Side-chain edits in a minibinder for a DUF6455 protein

The target is a DUF6455 domain-containing protein from Rubellimicrobium, possibly a single domain of it.

Target sequence: MTLSERLDAWRERRELRREFARVTSDEIDDYGLSYGEFRALALMPTEQLARMDEMARINGLDPARLDRDRALRIAAALTCTRCREQGRCREALDGGALAPETGFCPNVETYRMLAAE

Starting binder sequence: MSREELVRYARSLRRRLKGVVPPAVHVTFLGLIYGLKDKLSEEELDRVLDIIVEEARKAKAEGIKNPSRIYLRVRNRVRRELS

In silico complex, binder last:
């Protein structure tokens, strides 16, 4: 990935991070997030956020549609922070995986169902 | 409906669903309530809360743990019953 592409991916992911930054401590408690979960979301690597959006796109979903439902975006991201297949995800995406090859992803069912709406 | 009323609903759900759903699922329920607060009456929102609790308990009994899958079952039932 070129420097320019990395900068573009970072700019596109800033909106998700700004949404996390708008959440007050009282709202974090009301959403049922522990401090550790909030920290994991806030510290999510940019590349992992980019992979989440690419996985959505491969499965027919414009990633911007997750942003229409802030809570769903956060829940999908939490699932991704806990995913035990991150290495497999990186390799599959680097290798140009198509939708049938993404079944290992815990978010794929969500992406496909939303895309079909 | 005031923000304070929405926070009380969210806290009630947190109590009612303690140990029933993973935290990520709980976040999706709060998002659903916030998205509907300006579109539904209080009576209709009370029904949404009951649907959430019913579907969450059914999902636990069925062994369904995927947050998005549980959320979509709730949202689809809400759309069916309240549209």
């Amino acid at each position: 990935m070129t420097l320019s592409e990395r900068l573009d991916a970072w700019r596109e992911r800033r909106e998700l991070r700004r949404e996390f930054a708008r959440v007050t401590s009282d709202e974090i408690d009301d959403y049922g997030l522990s401090y550790g979960e909030f920290r994991a979301l806030a510290l999510m690597p940019t590349e992992q956020l980019a992979r989440m959006d690419e996985m959505a796109r491969i499965n027919g979903l414009d990633p911007a549609r997750l942003d229409r439902d802030r809570a769903l975006r956060i829940a999908a991201a939490l699932t991704c922070t806990r995913c035990r297949e991150q290495g497999r995800c990186r390799e599959a995406l680097d290798g140009g995986a198509l939708a049938p090859e993404t079944g290992f992803c815990p978010n794929v069912e969500t992406y496909r169902m939303l895309a079909a709406e | 409906m005031s923000r304070e009323e929405l926070v009380r609903y969210a806290r009630s759900l947190r109590r009612r669903l303690k140990g029933v759903v993973p935290p990520a699922v709980h976040v999706t329920f709060l998002g659903l309530i916030y998205g509907l607060k300006d579109k539904l009456s209080e009576e209709e929102l009370d029904r949404v809360l009951d649907i959430i609790v019913e579907e969450a308990r059914k999902a636990k009994a069925e062994g369904i743990k995927n947050p998005s899958r549980i959320y979509l079952r709730v949202r689809n039932r809400v759309r069916r019953e309240l549209s």

All structures and outcomes here are computed rather than measured, and real binding may differ.

The first variant changes the binder's leucine 6 to phenylalanine, serine 12 to arginine, valine 27 to isoleucine and glycine 31 to valine. Predicted binding is stronger, and this becomes the working design. On the binder's second helix, Gly31 only grazed the target, whereas Val31 packs against its Arg70, Ala71 and Ile74. The pose shifts, and position 27 trades the target's Tyr31, Ala71 and Ile74 for Leu33 and Glu37. On the first helix, Phe6 gains a contact with target Tyr31, while Arg12 finds no steady partner. Added nonpolar packing is a plausible cause, though no single edit can be credited.

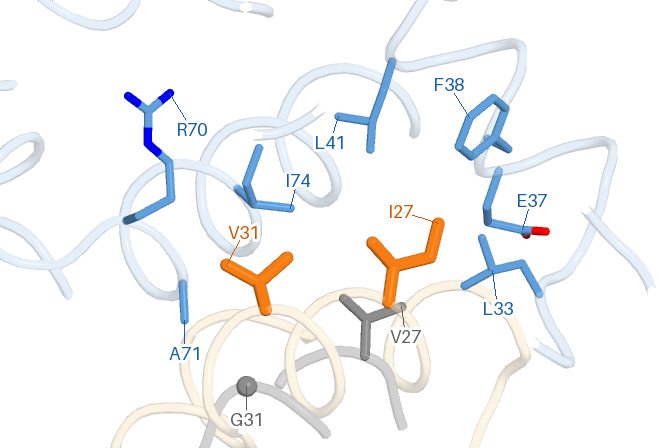
Valine 27 to isoleucine and glycine 31 to valine near target Leu33, Glu37, Arg70, Ala71 and Ile74, with old side chains gray, new ones orange and target residues blue. Dashes in these pictures mark polar contacts in a single prediction; the text follows the consensus of the predictions, so the two can differ.

Threonine 28 to leucine, proline 67 to arginine, serine 68 to histidine and tyrosine 71 to isoleucine are tried together. Predicted binding is far weaker, with no reliable pose. The binder's Thr28 rested on target Ile74 and Ala75, and its Pro67 lay at the edge of contact. On the fourth helix, Ser68 hydrogen-bonded to target Asn107 and Thr110, and Tyr71 to Asp69. Histidine may crowd the serine's site, and isoleucine cannot replace the tyrosine's hydroxyl.

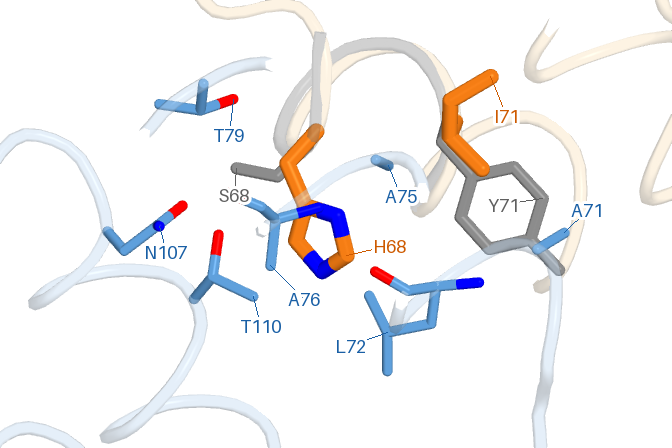
Serine 68 to histidine and tyrosine 71 to isoleucine, placed on the earlier pose, near target Leu72, Ala75, Asn107 and Thr110.

Changing proline 23 to glutamate and arginine 75 to isoleucine gives a variant that is far inferior by the score and has no dependable placement. The binder's Pro23 only brushed target Ser34 and Glu37, but its Arg75, on the fourth helix, formed salt bridges with Asp69 and Glu117. Isoleucine cannot make these, and the new glutamate may be repelled by target Glu37.

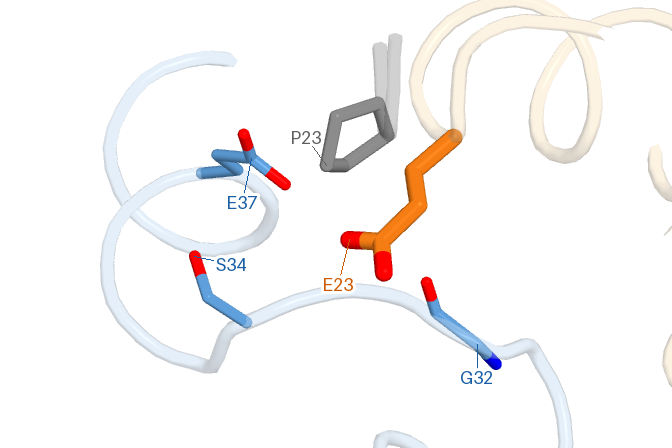
Proline 23 to glutamate beside target Gly32, Ser34 and Glu37.

With isoleucine 27 to histidine alone, predicted binding is weaker. The isoleucine packed on target Leu33 and Glu37, and the model cannot settle on a pose without it. A flat, polar ring probably suits this partly nonpolar site less well than a branched hydrocarbon.

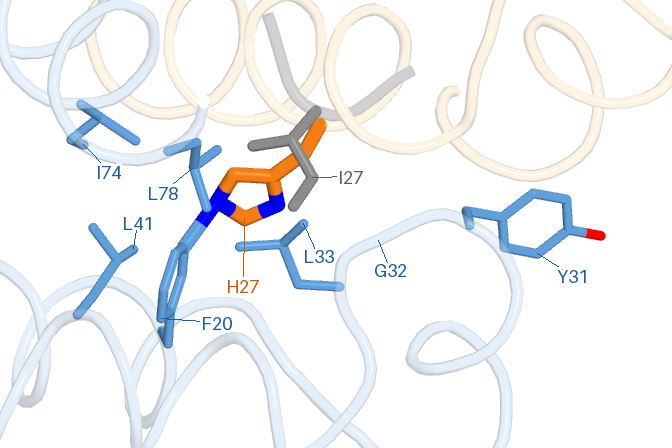
Isoleucine 27 to histidine among target Tyr31, Leu33, Leu41 and Ile74.

Proline 23 to asparagine, also on its own, is inferior by the score and leaves the pose uncertain. The proline's faint contacts with target Ser34 and Glu37 do not explain this. Its rigid ring may instead help shape the start of the binder's second helix.

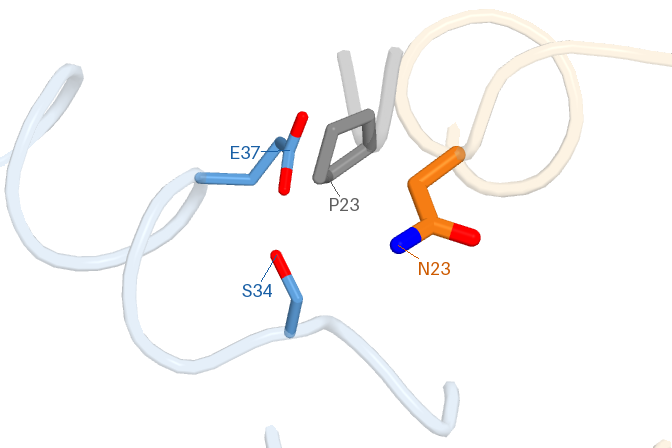
Proline 23 to asparagine beside target Ser34 and Glu37.

The next variant pairs arginine 69 to lysine with leucine 72 to histidine. It is superior by the score and becomes the working design. Both edits lie on the fourth helix. Lys69 keeps the salt bridge to target Glu109 and also packs against it. The binder's leucine touched target Leu72 and Leu114, while the histidine touches Met113 and Leu114 and hydrogen-bonds to Glu117. Either edit could account for the gain.

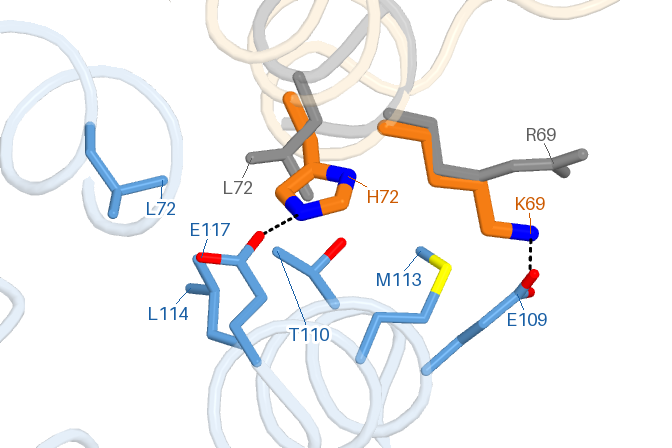
Leucine 72 to histidine and arginine 69 to lysine near target Glu109, Met113, Leu114 and Glu117.

Arginine 3 to glutamate, valine 7 to alanine, arginine 14 to valine and asparagine 76 to histidine make predicted binding much weaker, and no trustworthy pose emerges. The binder's Val7 and Arg14 packed on target Tyr31 and Gly32 respectively, while Arg3 and Asn76 had little or no contact. Besides shortening those packing side chains, the edits strip positive charge from the first helix, which may matter opposite an acidic stretch of the target.

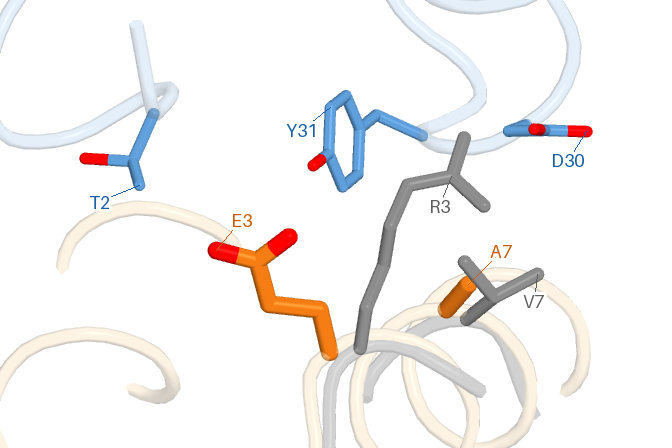
Arginine 3 to glutamate and valine 7 to alanine, set on the earlier pose, with target Asp30 and Tyr31.

When arginine 14 to glutamine accompanies tyrosine 71 to tryptophan, the result is far inferior by the score, without a well-defined complex. The binder's Arg14 lay against target Gly32. Its Tyr71 packed on Asp69, Ala71, Leu72 and Ala75 and hydrogen-bonded to Asp69. Tryptophan is aromatic too, but its bulk and differently placed donor may not fit, and the lost arginine could also contribute.

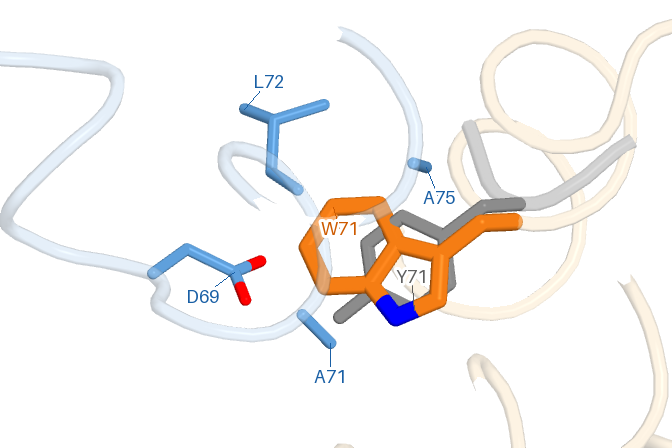
Tyrosine 71 to tryptophan, overlaid on the earlier pose, with target Asp69, Ala71, Leu72 and Ala75.

Proline 23 to asparagine returns alongside alanine 24 to asparagine and lysine 69 to histidine. Predicted binding is far weaker, and the binder's position is unresolved. Its Pro23 rested on target Ser34, Ala24 on Leu78, and Lys69 on Glu109. Beyond losing the proline, the variant may suffer from a polar amide facing a leucine and from a mostly neutral histidine replacing a salt-bridging lysine.

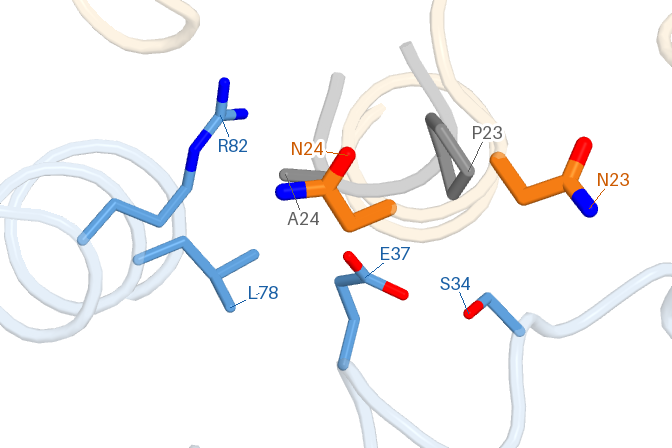
Alanine 24 and proline 23 to asparagine, on the earlier pose, near target Ser34, Glu37, Leu78 and Arg82.

Another variant combines alanine 24 to valine, histidine 26 to glycine, threonine 28 to valine and serine 68 to leucine. It is much inferior by the score and yields no credible pose. The binder's Ala24 and Thr28 packed on the target helix bearing Ile74, Ala75 and Leu78, while His26 made only glancing contact. Leucine cannot supply Ser68's side-chain hydrogen bonds near target Asn107 and Thr110, and glycine may loosen the second helix. The causes cannot be separated.

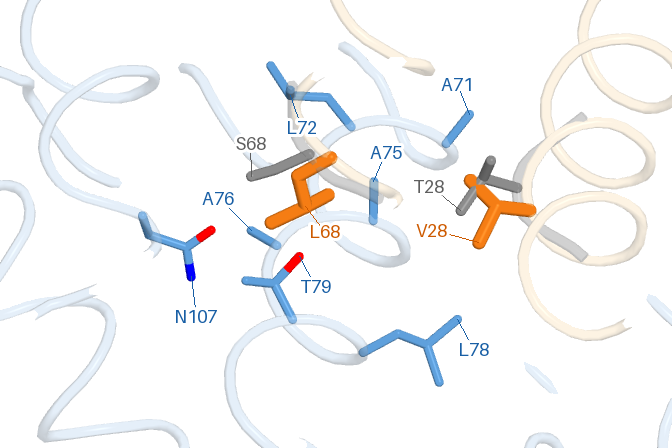
Serine 68 to leucine and threonine 28 to valine, laid on the earlier pose, near target Ala71, Ala75, Thr79 and Asn107.

Glycine 35 to aspartate makes predicted binding stronger, and the working design takes it up. This second-helix position had no steady contact, and now forms a salt bridge with target Arg70. Nearby packing adjusts, with the binder gaining contacts to target Ala71 and Leu78 and losing some to Ile74 and Ala75. The new charge pair is the likeliest source of the gain.

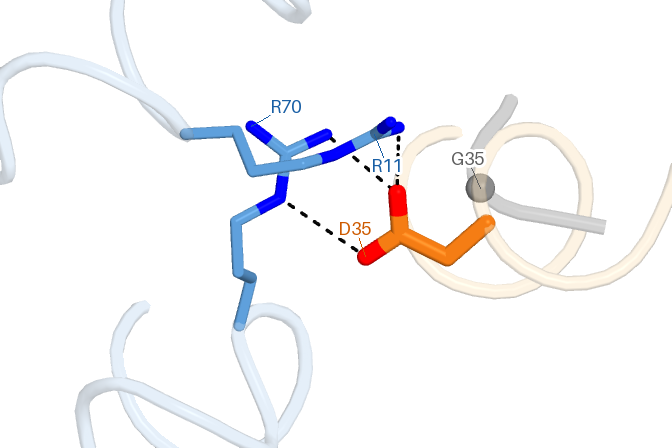
Glycine 35 to aspartate with the target's Arg11 and Arg70.

With isoleucine 27 to asparagine and tyrosine 71 to aspartate, predicted binding is far weaker and the pose is unreliable. The binder's Ile27 had been lodged against target Leu33, Phe38 and Leu41, an oily setting for an amide. Aspartate gives up Tyr71's broad packing and would bring a negative charge toward target Asp69.

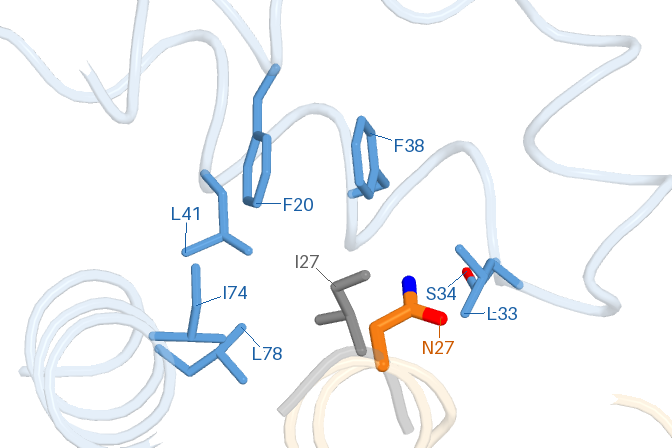
Isoleucine 27 to asparagine, placed on the earlier pose, among target Leu33, Phe38, Leu41 and Ile74.

Arginine 14 to leucine, valine 25 to tryptophan, aspartate 35 to glutamate and tyrosine 71 to proline together prove far inferior by the score, with no convincing placement. The binder's Arg14 and Val25 were marginal contacts, and glutamate keeps the charge that paired with target Arg70. Proline is the most suspect, since it removes the ring and hydroxyl that met target Asp69 and can disrupt the fourth helix.

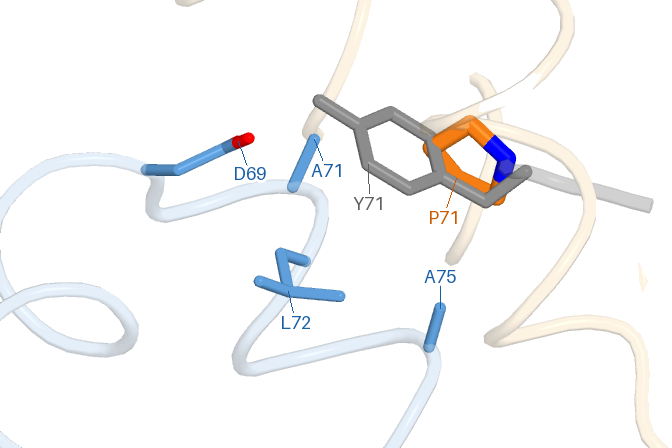
Tyrosine 71 to proline, set on the earlier pose, with target Asp69, Ala71, Leu72 and Ala75.

Arginine 11 to lysine, a single edit on the first helix, leaves predicted binding much weaker. The arginine packed on target Asp30, formed a salt bridge with it and hydrogen-bonded to its backbone. Lysine keeps only the packing. Although the charge is the same, arginine's broad guanidinium group can apparently reach side chain and backbone together in a way that lysine's amine does not.

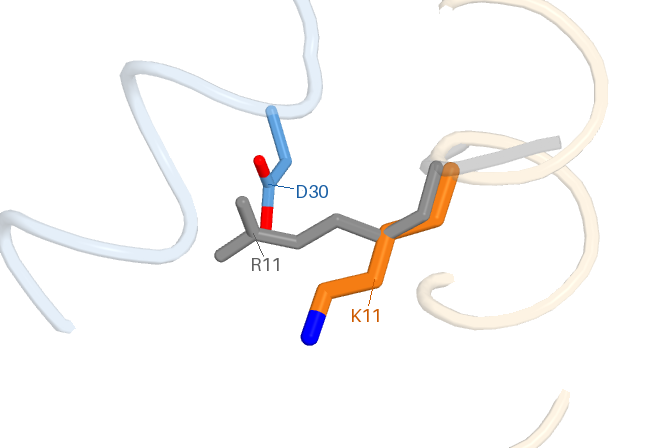
Arginine 11 to lysine beside target Asp30, with the old binder laid onto the new pose.

Proline 23 to lysine, serine 68 to threonine, lysine 69 to glutamate and histidine 72 to leucine give a variant far inferior by the score. The pose shifts. The binder's Lys23 gains a salt bridge to target Glu37, but Glu69 loses the one to Glu109 and lies on Met113 instead. Thr68 retains only target Thr110, dropping the hydrogen bonds to Ala75, Ala76, Thr79 and Asn107, and the new leucine touches only Leu114. Repulsion from target Glu109 may help displace the fourth helix.

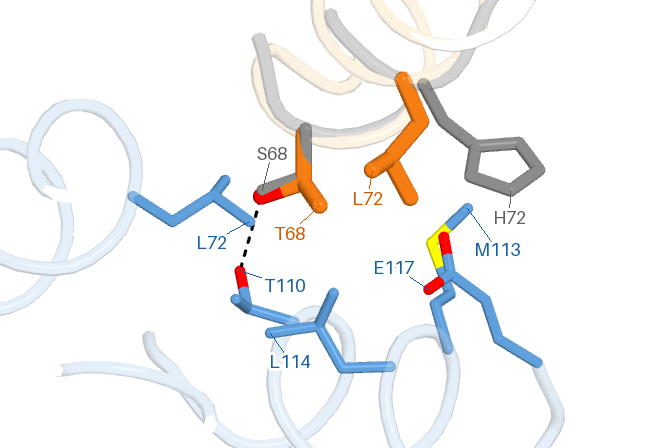
Serine 68 to threonine and histidine 72 to leucine near target Thr110, Met113 and Leu114, with the old binder laid onto the new pose.

Valine 7 to lysine, threonine 28 to valine and lysine 69 to phenylalanine come next. Predicted binding is stronger, and the working design now carries all three. The binder's Lys7 packs on target Asp30 instead of Tyr31. Val28 swaps a hydroxyl for a methyl and extends its contact from target Ala71 to Ile74 and Ala75, a good nonpolar match. Phe69 packs on target Glu109, so the salt bridge there seems dispensable. Which edit matters most is unknown.

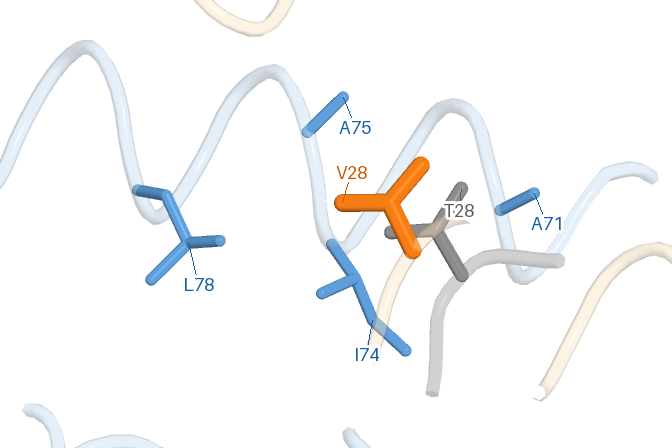
Threonine 28 to valine against target Ala71, Ile74, Ala75 and Leu78.

For isoleucine 27 to leucine, serine 68 to histidine and phenylalanine 69 to tryptophan, predicted binding is far weaker, with no settled pose. The binder's Ile27 fitted against target Leu33, Leu41 and Ile74, and Phe69 against Glu109. Both replacements keep a similar chemistry but alter the shape. Histidine is the bigger departure, and probably overfills the site where Ser68 bonded to the backbone of target Ala75 and Ala76.

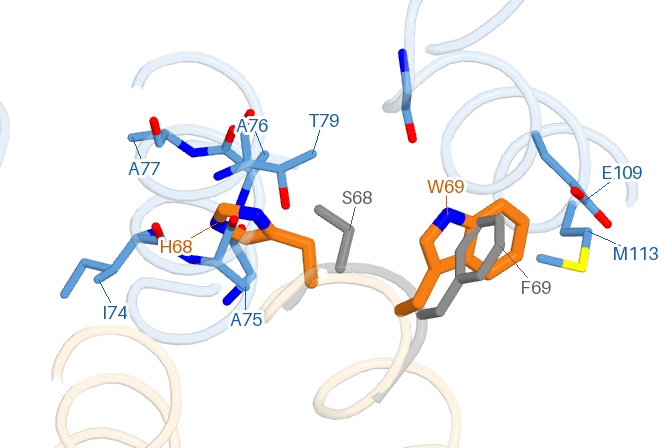
Serine 68 to histidine and phenylalanine 69 to tryptophan, overlaid on the earlier pose, near target Ala75, Ala76, Thr79 and Glu109.

Lysine 65 to glutamate with serine 68 to threonine is about level by the score, so the working design stands. In the binder's loop, Glu65 keeps a backbone hydrogen bond to target Arg82 and adds a salt bridge. Thr68 preserves most of the serine's bonds but loses the one to target Ala76. Threonine thus appears tolerable here, and an extra salt bridge does not guarantee a gain.

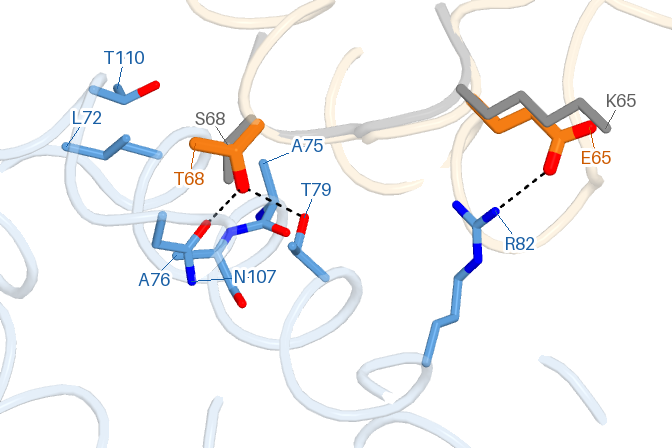
Serine 68 to threonine and lysine 65 to glutamate near target Ala76, Thr79, Arg82 and Asn107.

Histidine 72 to leucine alone leaves predicted binding essentially unchanged, and the histidine stays. The leucine packs on target Thr110 and Met113 rather than Met113 and Leu114. The binder's Arg75 loses its salt bridge to target Asp69 but also escapes the nearby positive charge of Arg65. Position 72 seems to accept either side chain.

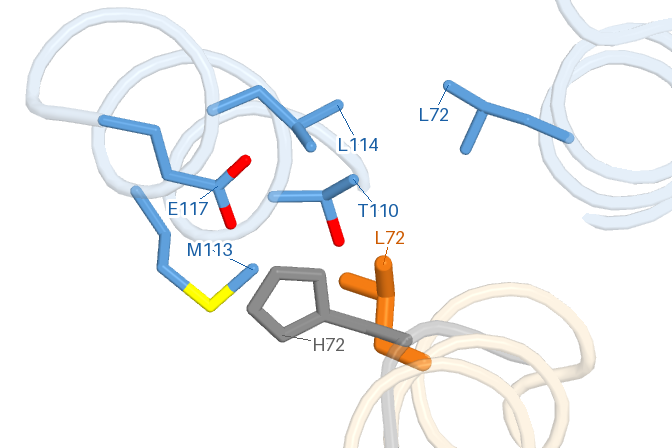
Histidine 72 to leucine near target Thr110, Met113, Leu114 and Glu117.

The best design overall is the working design completed by the Lys7, Val28 and Phe69 edits. It also carries Phe6, Arg12, Ile27, Val31, Asp35 and His72. It is far superior to the start by the score, and its interface is predicted with confidence.

Final binder sequence: MSREEFKRYARRLRRRLKGVVPPAVHIVFLVLIYDLKDKLSEEELDRVLDIIVEEARKAKAEGIKNPSFIYHRVRNRVRRELS

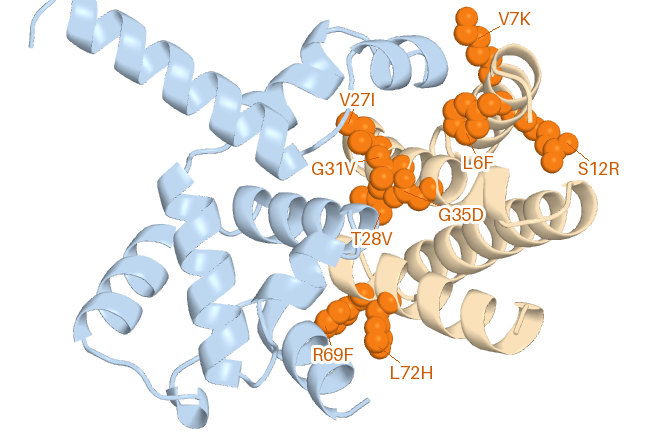
The whole final complex, with the target pale blue, the binder pale orange and side chains that differ from the start as orange spheres.

The predictions favor a nonpolar center on the binder's second helix, with branched side chains at 27, 28 and 31 covering target Tyr31, Leu33, Leu41, Ala71, Ile74 and Ala75. Ala24 meets target Leu78, and Phe6 joins from the first helix at Tyr31. On the fourth helix they favor a small hydroxyl side chain at 68, bonding near target Thr79 and Asn107, and tyrosine at 71, which both packs and bonds to Asp69. Binder positions 69 and 72 allow more variety.

Around this center, the predictions favor complementary charges: the binder's Arg3 toward target Asp26 and Asp30, Arg14 toward Glu37, Asp35 toward Arg70, and Arg75 toward Asp69 and Glu117. They argue against replacing the binder's Pro23 or Arg11, although neither is among the main final contacts, and against a polar residue at 27. Bulk at 68 and substitutes for Tyr71 also look best avoided, though these were only tried alongside other edits.